# Mutating a minibinder against an HxlR-type helix-turn-helix protein

The target is an HTH hxlR-type domain-containing protein.

Target sequence: MDAAPSDPQSEARPGDACRTRVVLGIVGDKWSLLVVRNLRDGPRRFTELKRAIDGISQRMLTVTLRGLERDGILTRTVHNVMPPHVSYELTEMGSTLREATAPLLEWSVAHLARIDDARAAYDARTDPPMTS

Starting minibinder: SDVDDFGDWIFYPVTIIMDLYDRARRGDEEARREFEQRAREFLDYLRRELEEVRGEPPSESQAEKIETLRDAREIIEEALRRLRS

Computed backbone of the complex, before any changes:
Amino acid sequence: MDAAPSDPQSEARPGDACRTRVVLGIVGDKWSLLVVRNLRDGPRRFTELKRAIDGISQRMLTVTLRGLERDGILTRTVHNVMPPHVSYELTEMGSTLREATAPLLEWSVAHLARIDDARAAYDARTDPPMTS
Amino acid sequence: SDVDDFGDWIFYPVTIIMDLYDRARRGDEEARREFEQRAREFLDYLRRELEEVRGEPPSESQAEKIETLRDAREIIEEALRRLRS
Repeated sequence: MDAAPSDPQSEARPGDACRTRVVLGIVGDKWSLLVVRNLRDGPRRFTELKRAIDGISQRMLTVTLRGLERDGILTRTVHNVMPPHVSYELTEMGSTLREATAPLLEWSVAHLARIDDARAAYDARTDPPMTS
Repeated sequence: SDVDDFGDWIFYPVTIIMDLYDRARRGDEEARREFEQRAREFLDYLRRELEEVRGEPPSESQAEKIETLRDAREIIEEALRRLRS
């Protein structure tokens, strides 16, 4: 993207602003992050992704894939076979996003038990008991 | 598998129709007309296919096909609603 100076003060580096917004969008949408993770080993068909991502609906997968494609994180390929199907693959930029977000996923897994404990403690205190 | 091929078969046209939807949302009038025509035709196909699959004996395969057809229908119906609003 060319950073032409038609409005240099707020959008001087549109590519940088766009990438930051993409990462924030990915982190705020669990399905995007899970799709990116599940493409780590190469192209996948729609139904392979649906099966690999526990709990995702076909509607949510469709929305998620379209958004990631629009953002340049993945590409799709139409296979003219019988029956025809579509597969998805990370772009080079998408692969670097997967690598960049891997530490966040590791942090999340490492802290699941502590988060569960914190939630349990909070829930025990949020509505002080009316029983005595 | 047969259910995976069915899912890929149903969601291939969904992908194509939603490309038209995206172009229609950006003001492409030809894409809007084509989207509306193909969406209506595909909804008719999904309705007939759903009736046929519901007539099969109950099975895990039948249930998965019904879910696929319902999901595809919901995607197309929502897209139609969004273009009218």

Every structure and every effect on binding here is a computational prediction, not a measurement.

## Round 1: E78R

The binder's Glu78, in helix 3, grazes the target's Arg59. Consider E78R, which is predicted to worsen binding. The variant has no reliable placement on the target, perhaps because the two arginines repel. The starting design remains the incumbent.

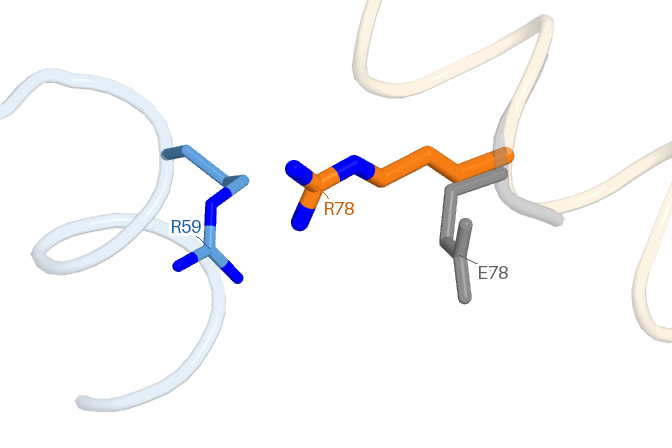
E78R beside the target's Arg59, with the old side chain gray, the new one orange and target residues blue. The close-ups each come from a single predicted structure, whose polar contacts are dashed; the description keeps to bonds found in a majority of the models.

## Round 2: L83V

The binder's Leu83, also in helix 3, makes no lasting target contact. With L83V, affinity is estimated to be close to the incumbent's. Valine stays clear of the target too, and is not adopted.

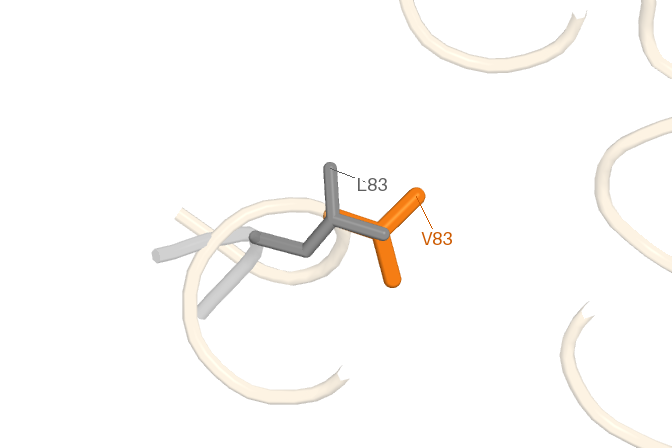
L83V, with no target residue near enough to draw.

## Round 3: D4E and D8S

In binder helix 1, Asp4 rests on the target's Thr47 and forms a salt bridge with Arg51. Asp8 pairs with the target's Arg45, hydrogen-bonds to Thr47's side chain and backbone, and leans on His85. The modelled variant associates far less readily than the incumbent, with no dependable pose. Serine's lack of charge and reach is a plausible cause, though the longer Glu4 may contribute.

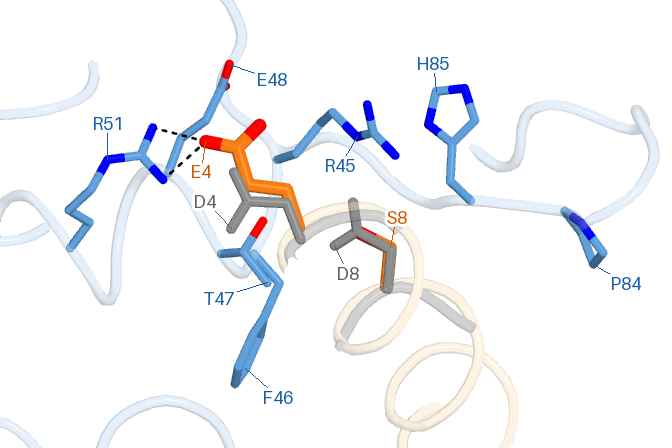
D4E and D8S near the target's Arg45, Thr47, Arg51 and His85.

## Round 4: D8T, D71L and E78Q

These mutations replace the binder's Asp8, its Asp71, which hydrogen-bonds to the target's Gln58, and its peripheral Glu78. The predicted interaction is badly undermined, leaving the pose uncertain. Removing three acids opposite an arginine-rich surface probably hurts, but the blame cannot be divided.

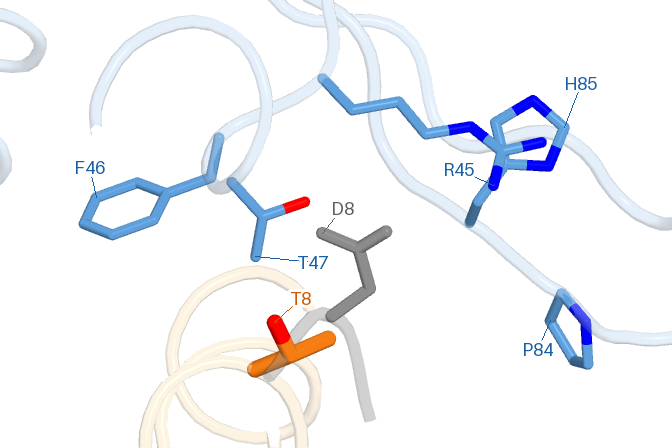
D8T near the target's Arg45, Thr47 and His85.

## Round 5: D19M

The binder's Asp19 forms a salt bridge with Arg76, on a target strand. With D19M, the binder should bind less avidly than the incumbent, according to the prediction. No convincing pose emerges, likely because neutral methionine cannot replace the charge pairing.

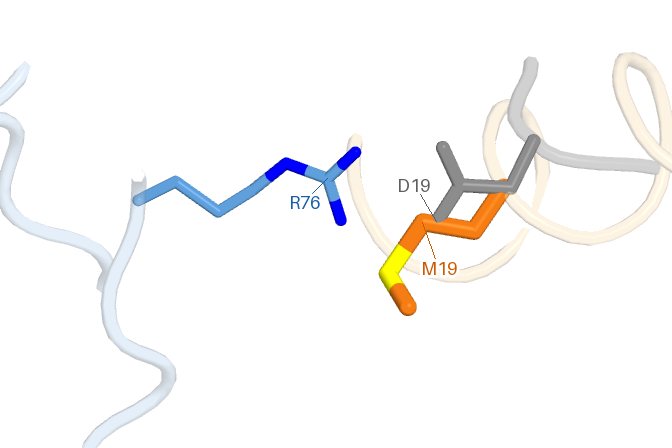
D19M beside the target's Arg76.

## Round 6: G7T, F11N and I75Q

The binder's Gly7 skims the target's Thr47, Phe11 lies against its Phe46 and Gln58, and Ile75 against its Arg59 and Thr62. Together, the mutations are predicted to worsen binding. The pose is unresolved; losing greasy packing on both binder helices could explain it, as could crowding at position 7.

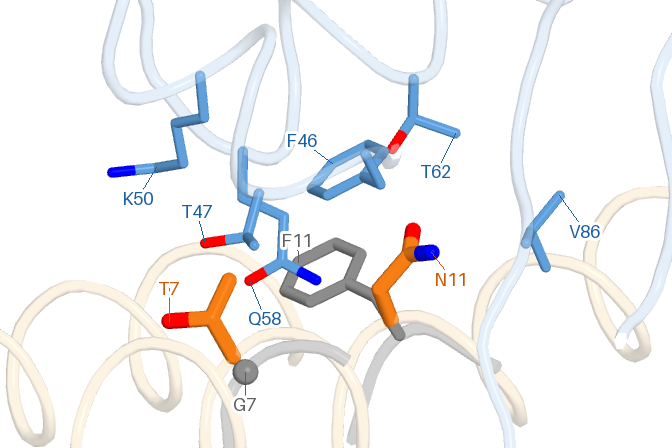
F11N and G7T near the target's Phe46, Thr47 and Gln58.

## Round 7: T15Y

The binder's Thr15 nestles against the target's Arg76 and Val86. The T15Y variant's affinity is estimated to be far below the incumbent's. It finds no trustworthy pose, suggesting that a broad, rigid ring fits poorly here.

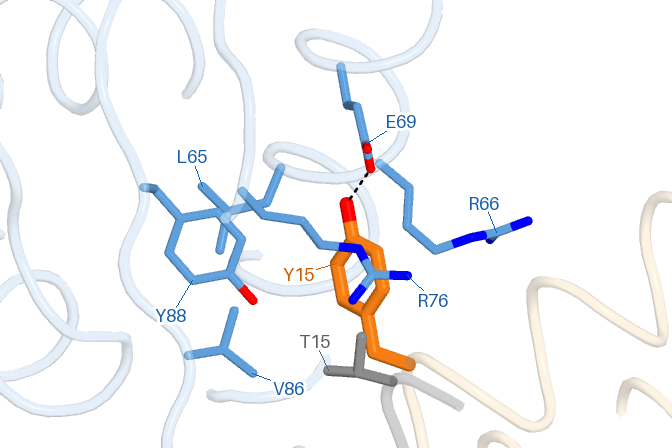
T15Y among the target's Leu65, Arg66, Arg76, Val86 and Tyr88.

## Round 8: I16M

The binder's Ile16 has no regular partner on the target. In the model, I16M associates more readily and becomes the incumbent. Met16 brushes the target's Arg76, Val78 and Val86, while the binder's Ile75 slips off the target's Thr62. An unbranched side chain may reach the strands more easily, although such light contacts are a thin explanation.

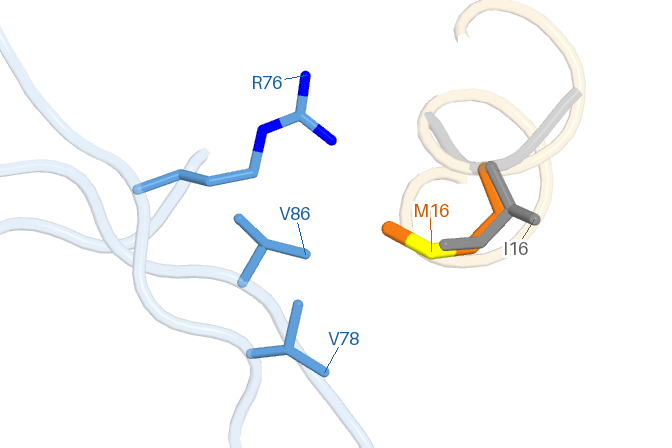
I16M near the target's Arg76, Val78 and Val86.

## Round 9: W9Y, T15M and E67Q

In the incumbent, Trp9 sits on the target's Pro83 and Pro84, Thr15 touches its Arg76, and Glu67 just reaches its Gln58. With these mutations the computed interaction is reinforced, and all three carry forward.

Tyr9 and Gln67 keep their predecessors' contacts, while Met15 settles against the target's Thr62 and Arg66. The binder's Met16 now presses on the target's Arg76, and Ile75 regains Thr62. Flexible methionine may fit where tyrosine could not, but no mutation here earns the credit alone.

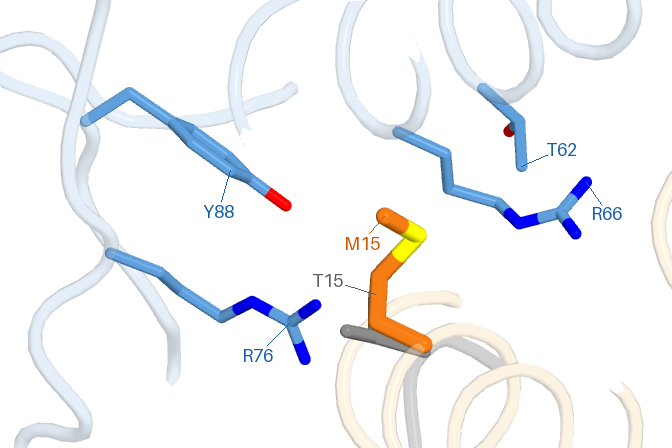
T15M among the target's Thr62, Arg66, Arg76 and Tyr88.

## Round 10: M18L

The binder's Met18 lies along the target's Arg66. The M18L binder is expected to bind more avidly, and takes over as incumbent. Leu18 touches the same arginine, so contacts don't explain the gain; a less floppy side chain may cost less to hold in place.

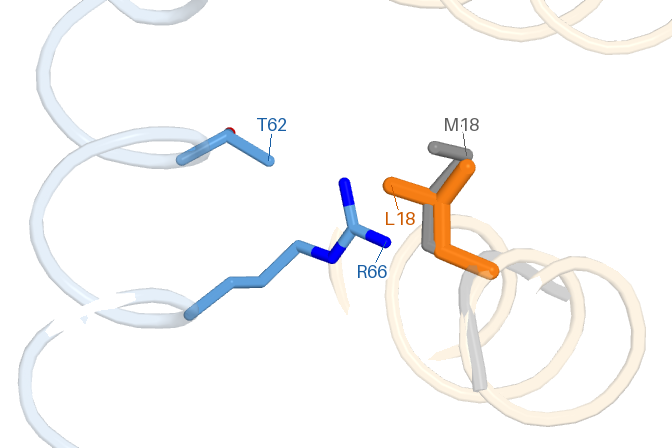
M18L near the target's Thr62 and Arg66.

## Round 11: D4M and D8F

The binder's Asp4 and Asp8 still grip the target's Arg51, Arg45 and Thr47. Consider D4M with D8F, which is predicted to worsen binding sharply. The pose becomes unreliable, probably because hydrophobic side chains supply neither the salt bridges nor the hydrogen bonds.

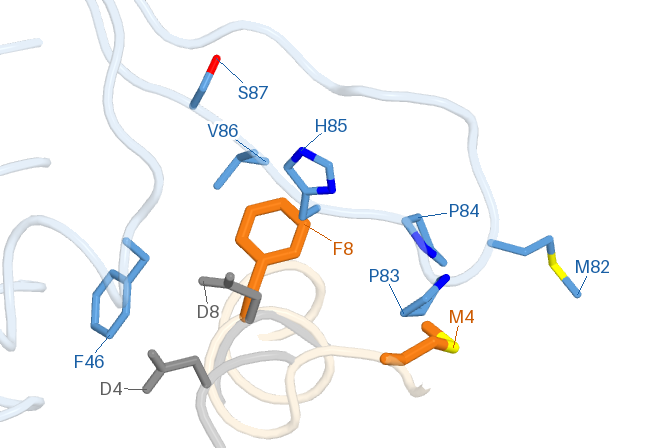
D8F and D4M, laid onto the earlier design's pose, near the target's Phe46, Pro84 and His85.

## Round 12: E74D

The binder's Glu74 only grazes the target's Arg59. Estimated affinity with E74D is about level with the incumbent's. The shorter acid keeps both the charge and the glancing contact, and Glu74 stays.

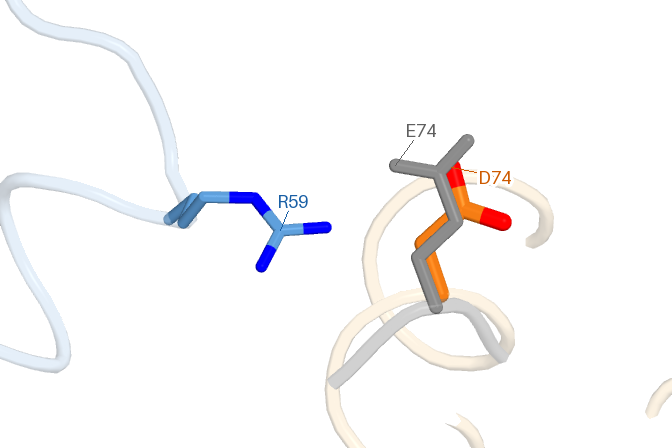
E74D beside the target's Arg59.

## Round 13: T68A

The binder's Thr68 hydrogen-bonds to the target's Gln58. The T68A variant is modelled to associate less readily than the incumbent. Alanine has no hydroxyl and hardly meets Gln58, so the missing bond is the likely cost.

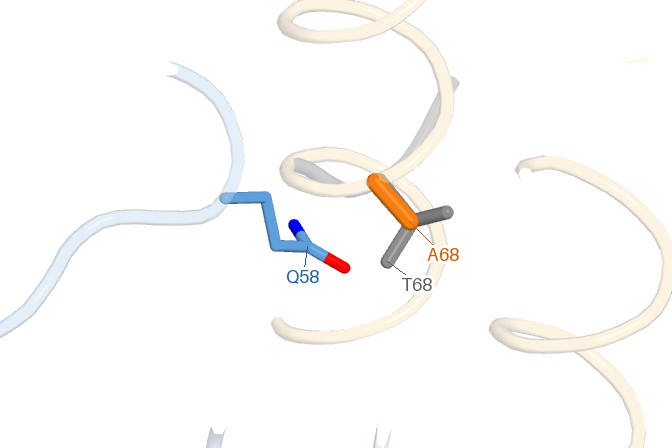
T68A beside the target's Gln58.

## Round 14: D5N, D8P and Q67T

The binder's Asp5 and Asp8 both pair with the target's Arg45, while Gln67 skims its Gln58. With this trio, the predicted interaction is severely undermined and no credible pose remains. Arg45 loses its acidic partners, and proline may also distort helix 1.

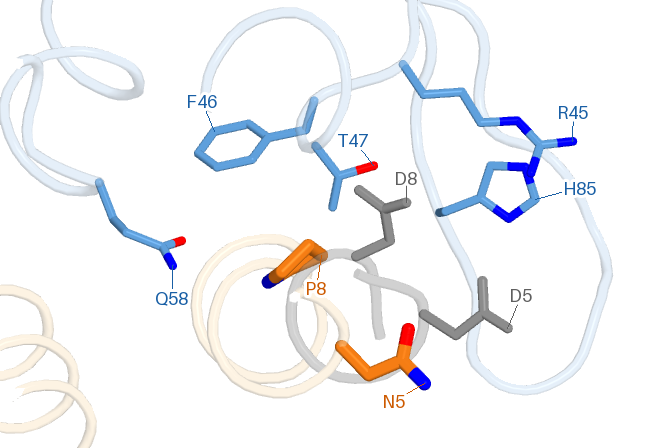
D8P and D5N near the target's Arg45, Thr47 and His85.

## Round 15: D28N and T68A

The binder's Asp28 occupies a loop without lasting target contact, and Thr68 bonds to the target's Gln58. The double mutant is expected to bind less avidly than the incumbent. Asn28 gains no partner and Ala68 again loses the hydrogen bond; round 13 suggests T68A is enough to explain the drop.

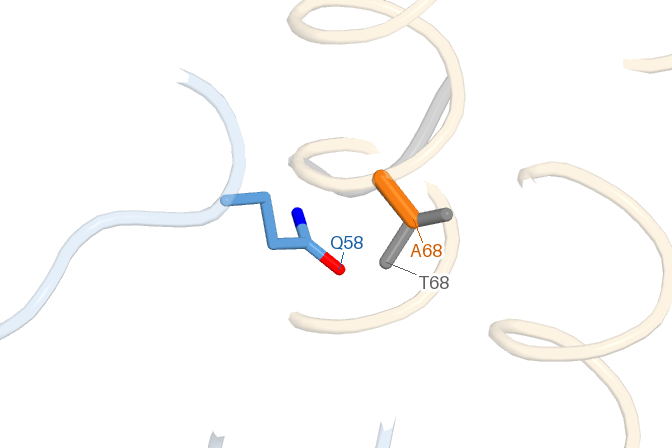
T68A next to the target's Gln58.

## Round 16: D5R

The binder's Asp5 forms a salt bridge with the target's Arg45. Consider D5R, which is predicted to leave binding about the same. Arg5 holds no steady contact, so this bridge looks dispensable, perhaps because Asp8 also serves Arg45. The incumbent stands.

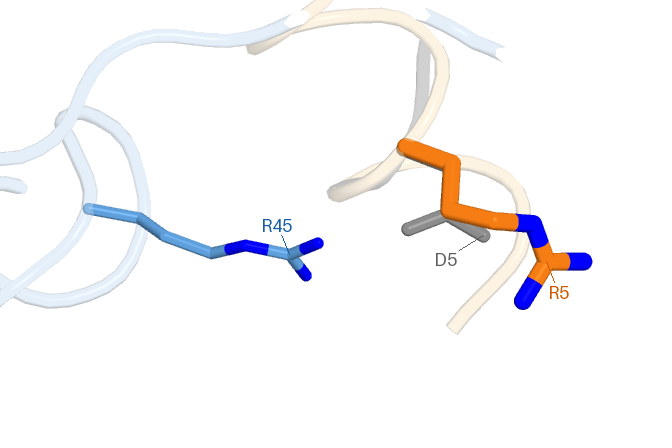
D5R near the target's Arg45.

## Round 17: D4L, F11V and L18F

The binder's Asp4 engages the target's Thr47 and Arg51, Phe11 its Phe46 and Gln58, and Leu18 its Arg66. The triple mutant's estimated affinity is much lower than the incumbent's, and its pose is undetermined. The lost charge, smaller Val11 or bulkier Phe18 could each be responsible.

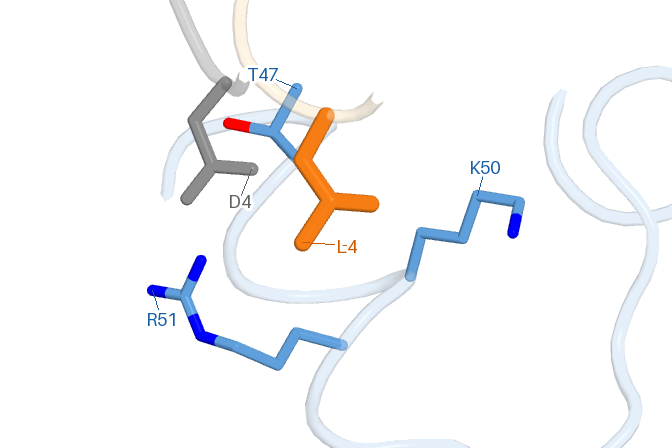
D4L near the target's Thr47, Lys50 and Arg51.

## Round 18: D19Y

The binder's Asp19 remains paired with the target's Arg76. In the model, D19Y associates far less readily than the incumbent and has no settled pose. Like methionine, tyrosine lacks the negative charge, and its bulk may add to the penalty.

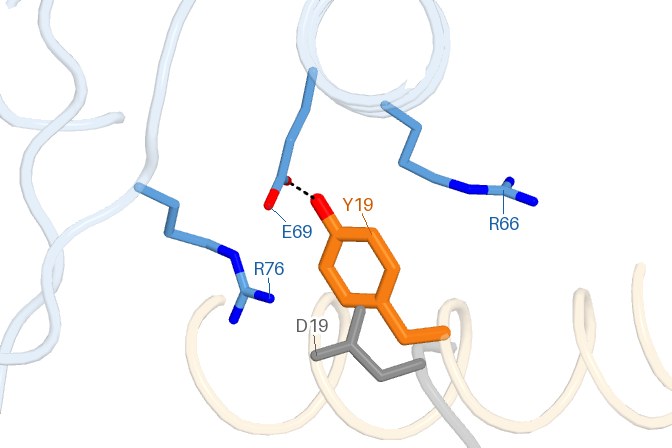
D19Y among the target's Arg66, Glu69 and Arg76.

## Round 19: D5Q and P13L

The binder's Asp5 pairs with the target's Arg45, while Pro13, within helix 1, has no consistent target contact. With D5Q and P13L, the computed interaction is reinforced, giving a new incumbent. Gln5 gives up the bridge and brushes the target's Pro83; Leu13 gains no contact. Replacing proline may steady the helix, but neither mutation is tested alone.

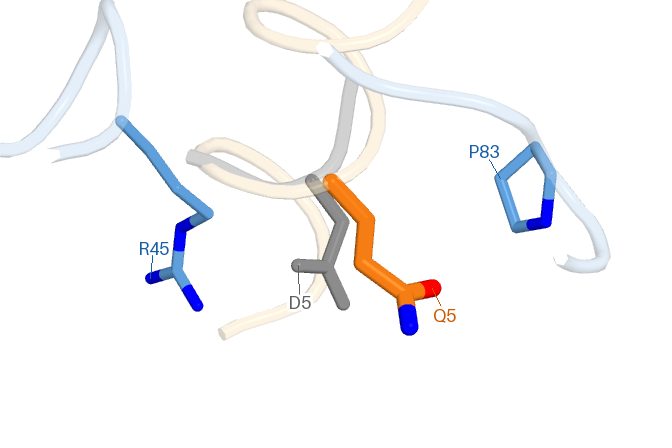
D5Q near the target's Arg45 and Pro83.

## What this target wants

The best design carries D5Q, W9Y, P13L, T15M, I16M, M18L and E67Q. It is predicted to bind far better than the start, with a confidently modelled interface.

Final sequence: SDVDQFGDYIFYLVMMILDLYDRARRGDEEARREFEQRAREFLDYLRRELEEVRGEPPSESQAEKIQTLRDAREIIEEALRRLRS

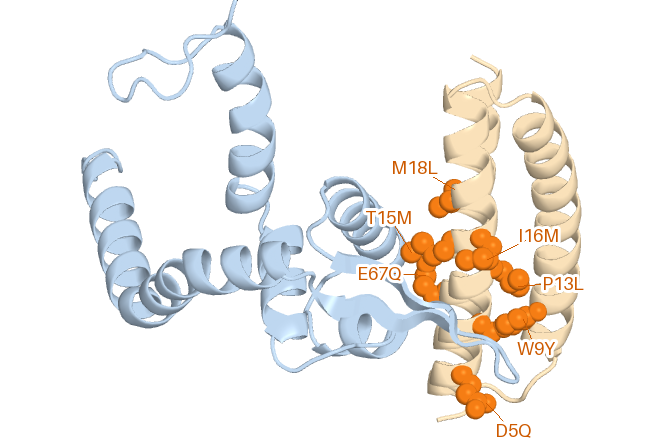
The final complex, with the target pale blue, the binder pale orange and the mutated side chains as orange spheres.

The predictions favor acids facing the target's arginines. The binder's Asp4 pairs with Arg51, Asp8 with Arg45 and Thr47, Asp19 with Arg76, and Asp22 with Arg66; in the final model, Glu64 and Glu74 also reach Arg51 and Arg59. Asp19 has the cleanest evidence, since Asp4 and Asp8 change only alongside other mutations, and Asp22 is untested. The target's Gln58 is best served by hydrogen-bonding partners, the binder's Thr68 and Asp71.

Between these polar anchors, the models favor well-fitted packing. The binder's aromatic Tyr9 and Tyr12 cover the target's Pro83–His85 loop region, and Phe11 meets Phe46. Its aliphatic Met15, Leu18 and Ile75 lie along the target helix bearing Thr62 and Arg66. Methionine is preferred to isoleucine at binder position 16, though it has no firm contact in the final model.

The predictions argue against stripping the anchoring acids or the Thr68 hydroxyl, placing tyrosine at binder position 15 or 19, or putting arginine at 78. Binder positions 5, 74 and 83 tolerate the substitutions tried singly.